Student: A helical glutamate on the target, a tautomerase family protein from Pseudonocardiaceae, meets both CDR1 and CDR2 of a designed nanobody.

The target sequence is MPFVRITLSTDRPEPMRAAVAEGVRSALVSALGVPPDDRFQIVDAQPASAFHVDRHFLDGDRRDPVVVEITLTRGRTREMKLALYQAVVANLSEAGVRPDDVLILLRETEREDWSLGGGKMQLLDEDLIRKYGWSPAQD

The starting nanobody is QVQLQESGGGLVQAGGSLRLSCAVSGIAVSAAANYWYRQAPGKQRELVAIILLDGKAFYADSAKGRFTISRDNTKNTVYLQMDNLKPEDTAVYYCNARKGYVQYWGQGTQVTVSS

In silico complex, binder last:
């Protein structure tokens, strides 16, 4: 059940922005086994002037940044996280995003940190866990 | 060497259809993301459609519902089916292939839509 926020400039054409969002969804499927239709994303297109990013940090070259923030439950290994980052970069390159432009922040949370409607903690509900086959990670 | 060659442009009346072809040599179309751009006189080149490696396609708002990007891996060719054409679709259309960080461009084909 990852929640994704993608921030990128309005200088990127709309079909490229849509392809970026699909690229992140596909990376979550391939690297983490997220169900294909489990998609919660906000694409936040901002003027290029709103981006204050150190262009050459770590000897990189960040010309038109794409910031990918992914919030998910705890339980993935370091190796799975690396595979996710690499899949995101590879998929976004198909949409014309340079690797140095991709910034990824992964935020791990506990199941109790999620309320997915009605003020309820659905990720702790045993009937819903069984119904949707959610991983028992962090048991 | 990688080469892209567009064909299928021409003059068509408004409401008509055209299918553009982009014959690719030197790489497999299945190994690249493929794009169609267009450039009208006096305007900047604009992205019209993308087809990703897995076959998913995305379109500019001006093209949604009227244009379809596709590819034929056996002919190593990318297509743009353009239906319900309008005078504002008049432009030179360019195909583009992206493999890794390298882009390959065709020479363009003229599409003219008369009212």
């Amino acid at each position: 059940m990852p929640f994704v926020r993608i921030t990128l400039s309005t200088d990127r054409p709309e079909p490229m922005r849509a392809a970026v969002a699909e690229g992140v969804r596909s990376a979550l499927v391939s690297a983490l086994g997220v169900p294909p239709d489990d998609r919660f994303q906000i694409v936040d297109a901002q003027p290029a002037s709103a981006f204050h990013v150190d262009r050459h940090f770590l000897d990189g070259d960040r010309r038109d940044p794409v910031v990918v923030e992914i919030t998910l439950t705890r339980g993935r290994t370091r190796e799975m996280k690396l595979a996710l980052y690499q899949a995101v970069v590879a998929n976004l390159s198909e949409a014309g995003v340079r690797p140095d432009d991709v910034l990824i922040l992964l935020r791990e949370t506990e199941r109790e940190d999620w309320s997915l409607g009605g003020g309820k903690m659905q990720l702790l509900d045993e009937d819903l866990i069984r119904k949707y086959g959610w991983s028992p990670a962090q048991d | 060497q990688v080469q892209l060659q567009e064909s299928g442009g021409g003059l068509v009346q408004a409401g008509g259809s055209l299918r553009l072809s982009c014959a690719v040599s030197g790489i497999a179309v299945s190994a690249a993301a493929n794009y169609w751009y267009r450039q009208a006189p006096g305007k900047q080149r604009e992205l019209v459609a993308i087809i990703l490696l897995d076959g998913k396609a995305f379109y500019a708002d001006s093209a949604k519902g009227r244009f379809t990007i596709s590819r034929d891996n056996t002919k190593n060719t990318v297509y743009l089916q353009m239906d319900n054409l309008k005078p504002e679709d008049t432009a030179v259309y360019y195909c583009n292939a992206r493999k890794g960080y390298v882009q390959y461009w065709g020479q363009g084909t003229q599409v003219t839509v008369s009212s």

Tutor: That is target E94, numbering sequentially along each chain rather than by an antibody scheme. The site also includes the helix carrying P15, A19 and E22. Every structure and outcome here is a computational estimate, not a measurement.

Student: With the starting nanobody as the baseline, what impact does Y101M have on binding strength?

Tutor: Predicted binding strength decreases sharply. This CDR3 tyrosine rests against target S93 and P99, and the variant has no reliable pose. Flexible methionine may be a poor substitute for a flat ring against proline.

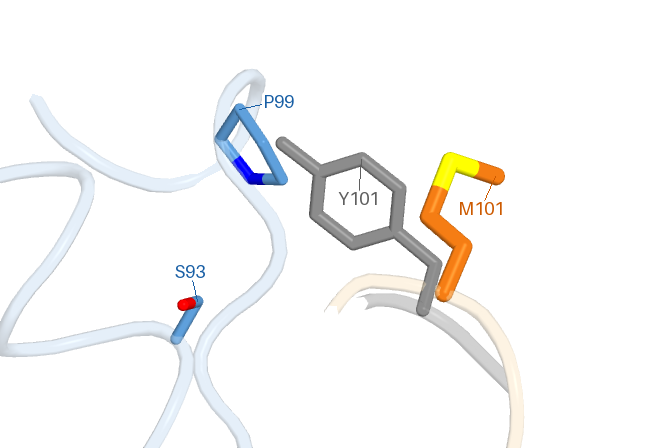
Y101M is overlaid on the baseline pose, with the old side chain gray, the new one orange, and target S93 and P99 blue. These views use one predicted model apiece and draw its polar contacts as dashes; the description keeps to bonds found in a majority of the models.

Student: What do L53Y and F58V do to the strength of the complex?

Tutor: They greatly weaken the modelled complex. In CDR2, L53 touches target E94 and hydrogen-bonds to it through its own backbone, while F58 covers target P15, A18, A19 and E22. The variant's placement is uncertain, and neither substitution can be singled out.

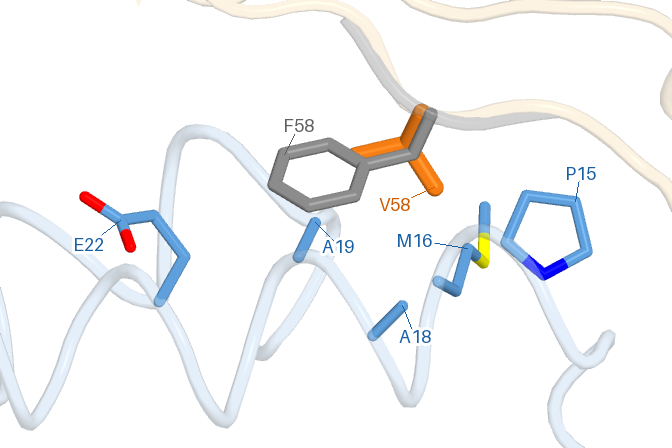
F58V is overlaid on the baseline pose beside target P15, A18, A19 and E22.

Student: How do A31S and R98L affect the thermodynamic favourability of binding?

Tutor: It is predicted to fall steeply. Binder A31 in CDR1 has no lasting target contact, whereas binder R98 in CDR3 leans on target G96. That makes R98L the likelier cause, though no dependable pose emerges to show it.

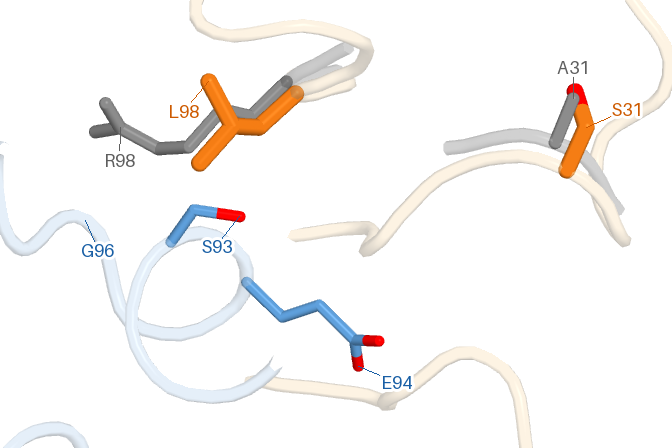
R98L and A31S are shown with target S93, E94 and G96.

Student: What impact does F58N have on binding strength?

Tutor: Computed binding strength decreases greatly. Phenylalanine lies over the target's P15, A18 and A19, a nonpolar patch that small, polar asparagine probably cannot cover. The variant finds no settled position.

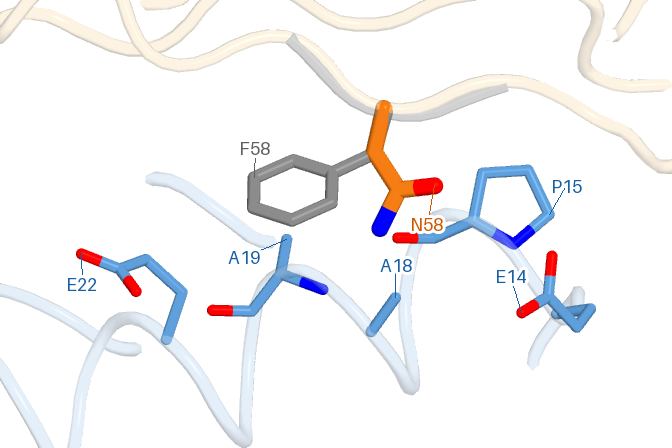
F58N is overlaid on the baseline pose near target P15, A18, A19 and E22.

Student: What does Y35R do to the complex?

Tutor: It is predicted to weaken it severely. Y35 in CDR1 hydrogen-bonds to the target backbone at E94 and G96. Arginine also donates hydrogen bonds, but its shape and charge may not suit this spot, and its contacts remain unresolved.

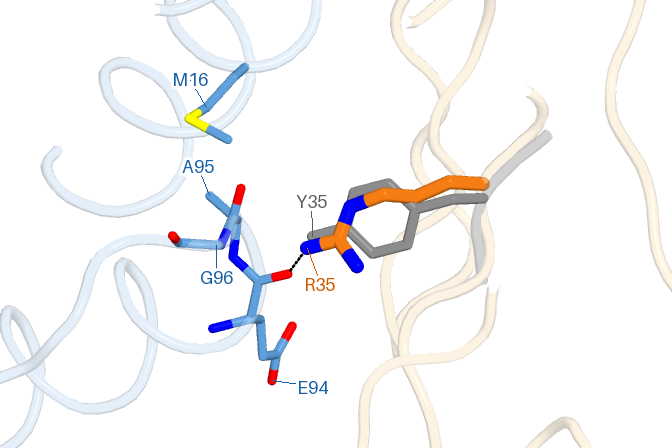
Y35R is shown with target M16, E94, A95 and G96.

Student: How does favourability respond to R98L with Y101F?

Tutor: Predicted favourability goes far down. These CDR3 substitutions remove the arginine beside target G96 and the hydroxyl from the ring beside target S93 and P99. No clear pose results, and the pairing hides whether that hydroxyl matters.

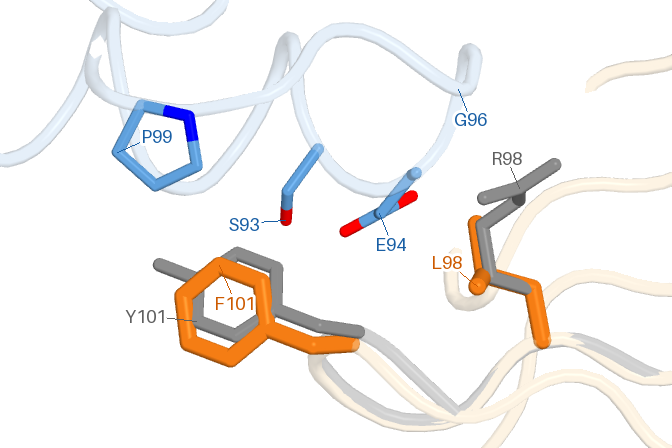
Y101F and R98L are overlaid on the baseline pose near target S93, G96 and P99.

Student: What is the impact of L53F with Y101Q?

Tutor: Expected binding strength drops sharply. The binder gains bulk beside target E94 and loses its ring against target S93 and P99, leaving its placement doubtful. The lost ring recalls Y101M, but either substitution could contribute.

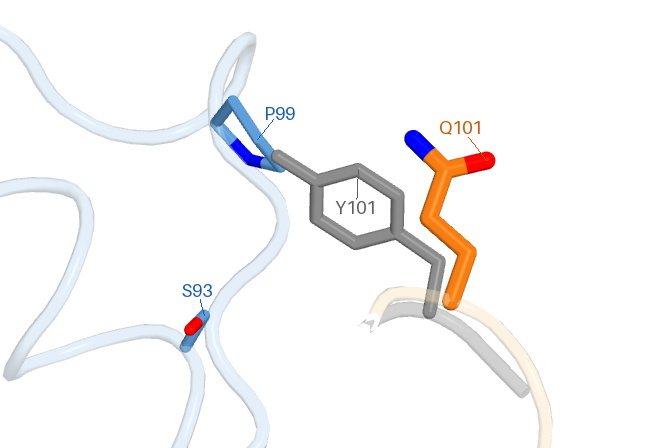
Y101Q is overlaid on the baseline pose beside target S93 and P99.

Student: What does K56S do to the strength of the complex?

Tutor: It weakens the predicted complex greatly. K56 in CDR2 lies against target E22 and forms a salt bridge with it, despite the target's positive R25 nearby. Serine yields no trustworthy pose, perhaps because it lacks both the reach and the charge.

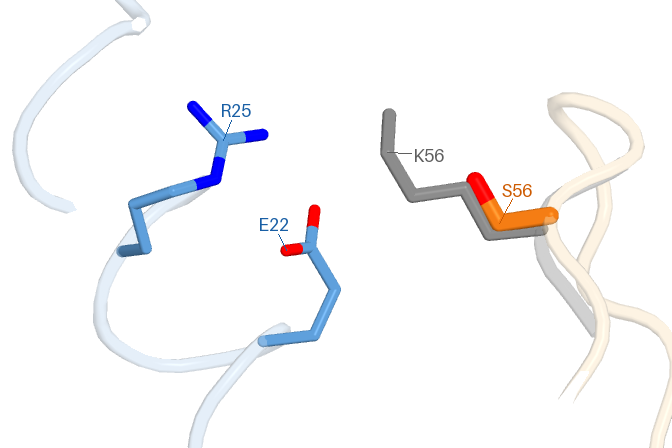
K56S is overlaid on the baseline pose beside target E22 and R25.

Student: How is favourability affected by R98L alone?

Tutor: Computed favourability falls steeply. The contact with target G96 gives way to an uncertain pose, so this substitution could account for both earlier losses involving it. A branched, nonpolar side chain may suit this stretch of target backbone poorly.

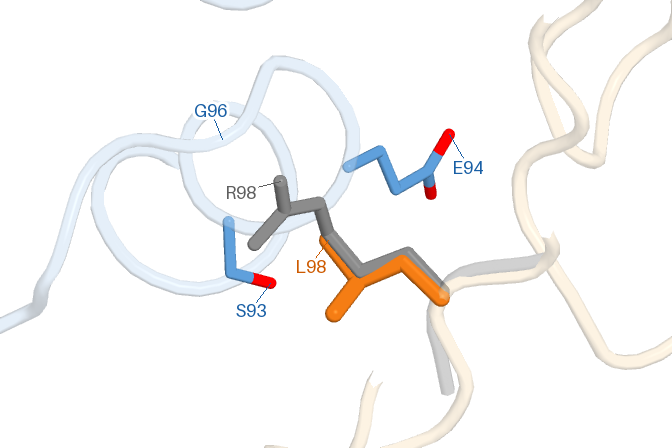
R98L is overlaid on the baseline pose near target S93, E94 and G96.

Student: What impact do L52F and K56S have together?

Tutor: Predicted binding strength decreases greatly. L52 in CDR2 sits against target A19 and E94, and K56 pairs with target E22. The variant cannot be placed reliably, but neither can K56S alone, so phenylalanine's effect is unknown.

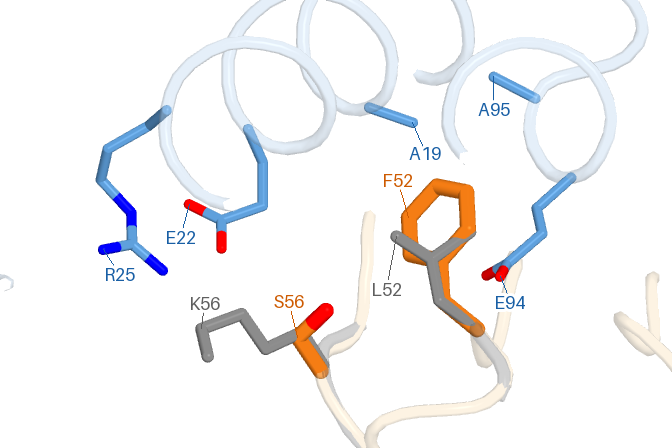
L52F and K56S are overlaid on the baseline pose near target A19, E22, R25 and E94.

Student: What does L53T do to the complex?

Tutor: It strengthens the modelled complex. Threonine keeps leucine's backbone hydrogen bond and packing with target E94, and adds a side-chain hydrogen bond to it. A hydroxyl plausibly suits glutamate better than a hydrocarbon does. This variant becomes the baseline.

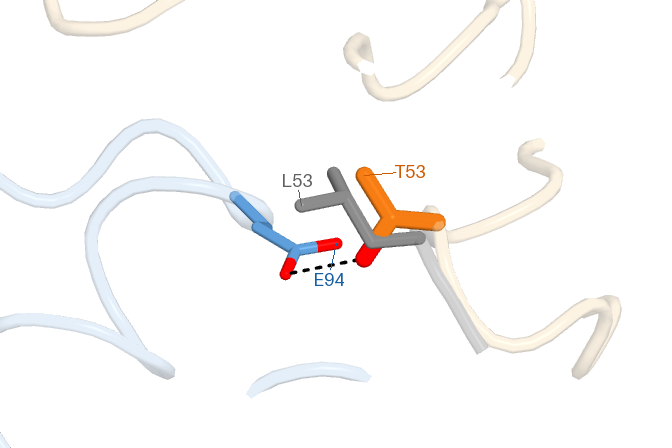
L53T is shown with target E94.

Student: How is favourability affected by F58V alone?

Tutor: It is expected to go far down. Valine replaces the ring spanning target P15, A18, A19 and E22, and no convincing pose remains. Taken with F58N, this suggests the position needs breadth as well as hydrophobicity.

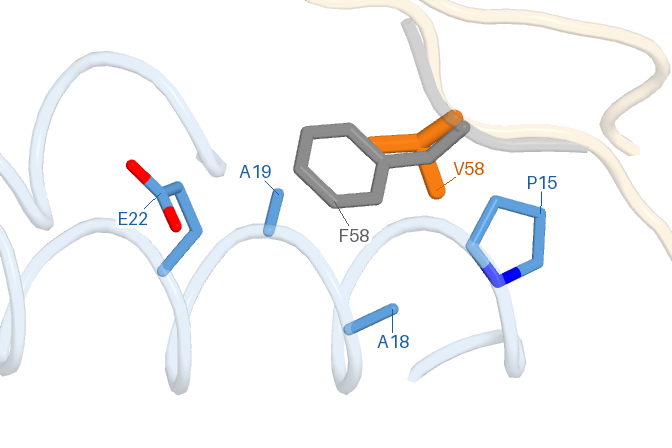
F58V is overlaid on the baseline pose against target P15, A18, A19 and E22.

Student: What impact do A28I and T53L have on binding strength?

Tutor: Predicted binding strength decreases. Binder position 28 in CDR1 makes no persistent target contact with either side chain. Restoring leucine at 53 removes the side-chain hydrogen bond to target E94, which is the likelier cause. T53 stays.

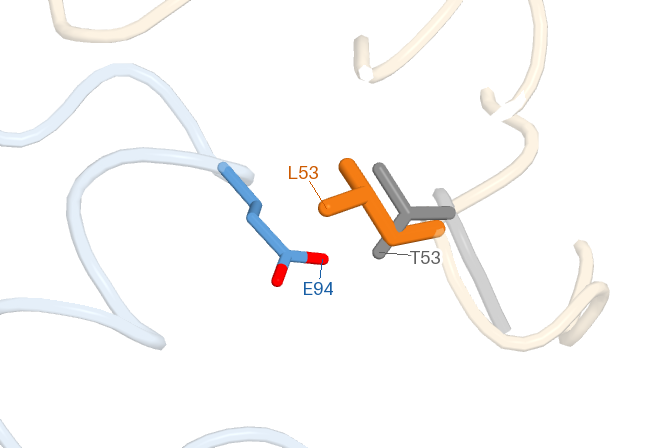
T53L is shown with target E94.

Student: What do I50L and R98N do to the complex?

Tutor: They are predicted to strengthen it. In CDR2, L50 keeps isoleucine's contacts with target P15 and M16 and also reaches A19. Binder N98 trades arginine's packing against target G96 for a hydrogen bond to the backbone of target S93. Relative to the baseline, binder Y35 also gains a hydrogen bond to the target's G96 backbone. The credit cannot be divided, and both substitutions join the baseline.

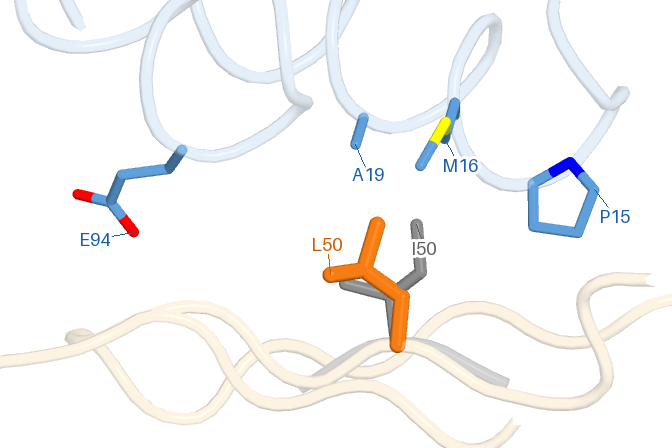
I50L is shown with target P15, M16, A19 and E94.

Student: How do K56E and Y59W affect favourability?

Tutor: Modelled favourability drops sharply. K56E puts a negative charge beside target E22, while Y59W enlarges a CDR2 residue that only grazes target E14 and P15. Repulsion from E22 is plausible, but the pose is unresolved and neither substitution is isolated.

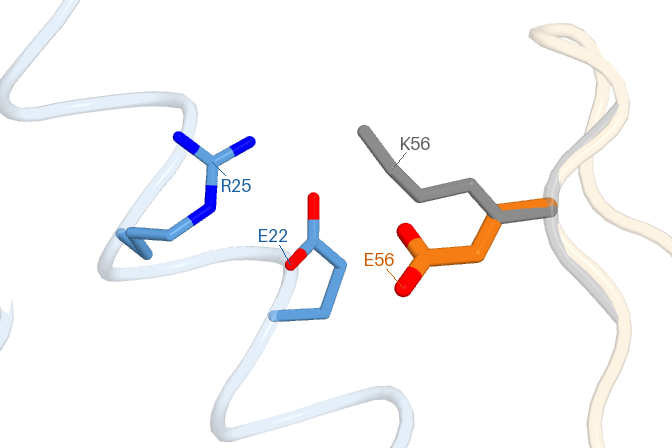
K56E is overlaid on the baseline pose beside target E22 and R25.

Student: What is the impact of D54N?

Tutor: Predicted binding strength increases. This CDR2 aspartate sits near the similarly negative target E22, whereas neutral asparagine hydrogen-bonds to it, apparently turning repulsion into attraction. Binder L52 also gains contact with target A19 and E22, although binder Y35 loses its bond to the target's G96 backbone. N54 joins the baseline.

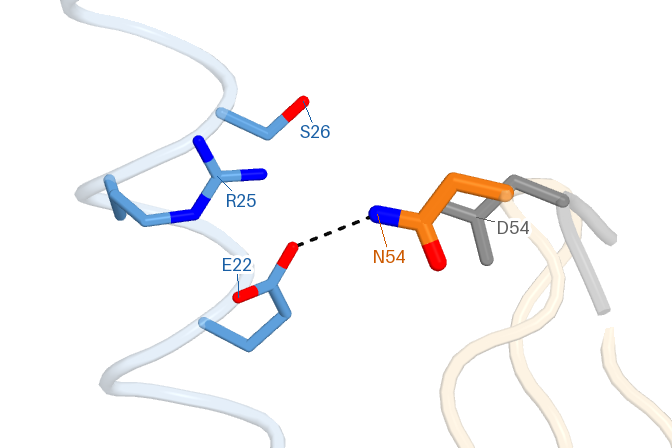
D54N is shown with target E22, R25 and S26.

Student: What does L52Q do to the strength of the complex?

Tutor: It greatly weakens the computed complex. Leucine touches target A19, E22 and E94, while glutamine keeps only E94. Binder N54 loses its bond to target E22, and binder Y101 its contact with target S93, although binder L50 gains packing against target M16 and A19. A polar amide probably fills this space less well than leucine.

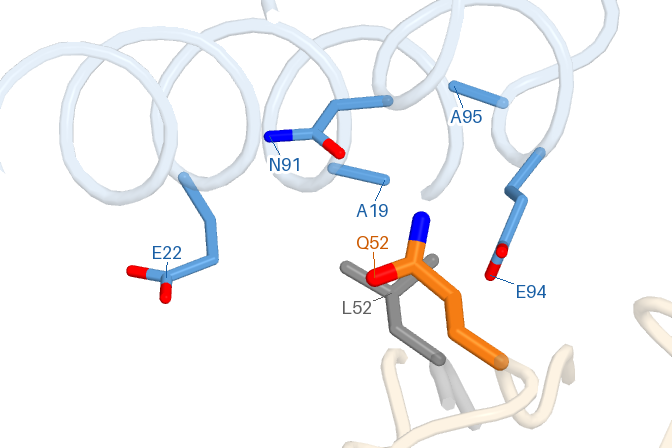
L52Q is shown with target A19, E22 and E94.

Student: Which design is best overall?

Tutor: The one carrying I50L, L53T, D54N and R98N, which is predicted to bind far better than the start.

Its sequence is QVQLQESGGGLVQAGGSLRLSCAVSGIAVSAAANYWYRQAPGKQRELVALILTNGKAFYADSAKGRFTISRDNTKNTVYLQMDNLKPEDTAVYYCNANKGYVQYWGQGTQVTVSS

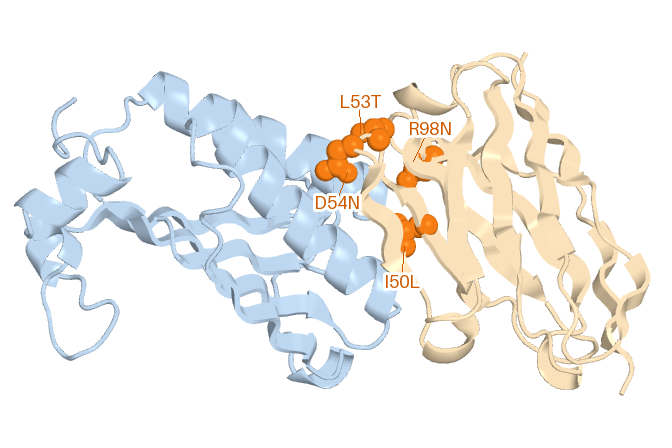
The final complex shows the target in pale blue, the binder in pale orange, and the substituted side chains as orange spheres.

Student: What does this target want from a binder?

Tutor: The predictions favour nonpolar cover over the target's P15, M16, A18 and A19, supplied by binder L47, L50, L52 and the broad ring of F58. Around it they favour neutral hydrogen-bonding side chains: T53 for target E94, N54 for target E22, and Y35 and N98 for the target backbone at E94 and S93, respectively.

They also favour keeping binder K56 against target E22, although the final model lacks that salt bridge, and binder Y101, which ends up against the target's S93, V97 and R98. Framework K64 pairs with target E14, but no variant tests it.

On the binder, they disfavour smaller side chains at 58, glutamine at 52, arginine at 35, serine at 56, leucine at 98, methionine at 101 and, probably, negative charge facing the target's E22.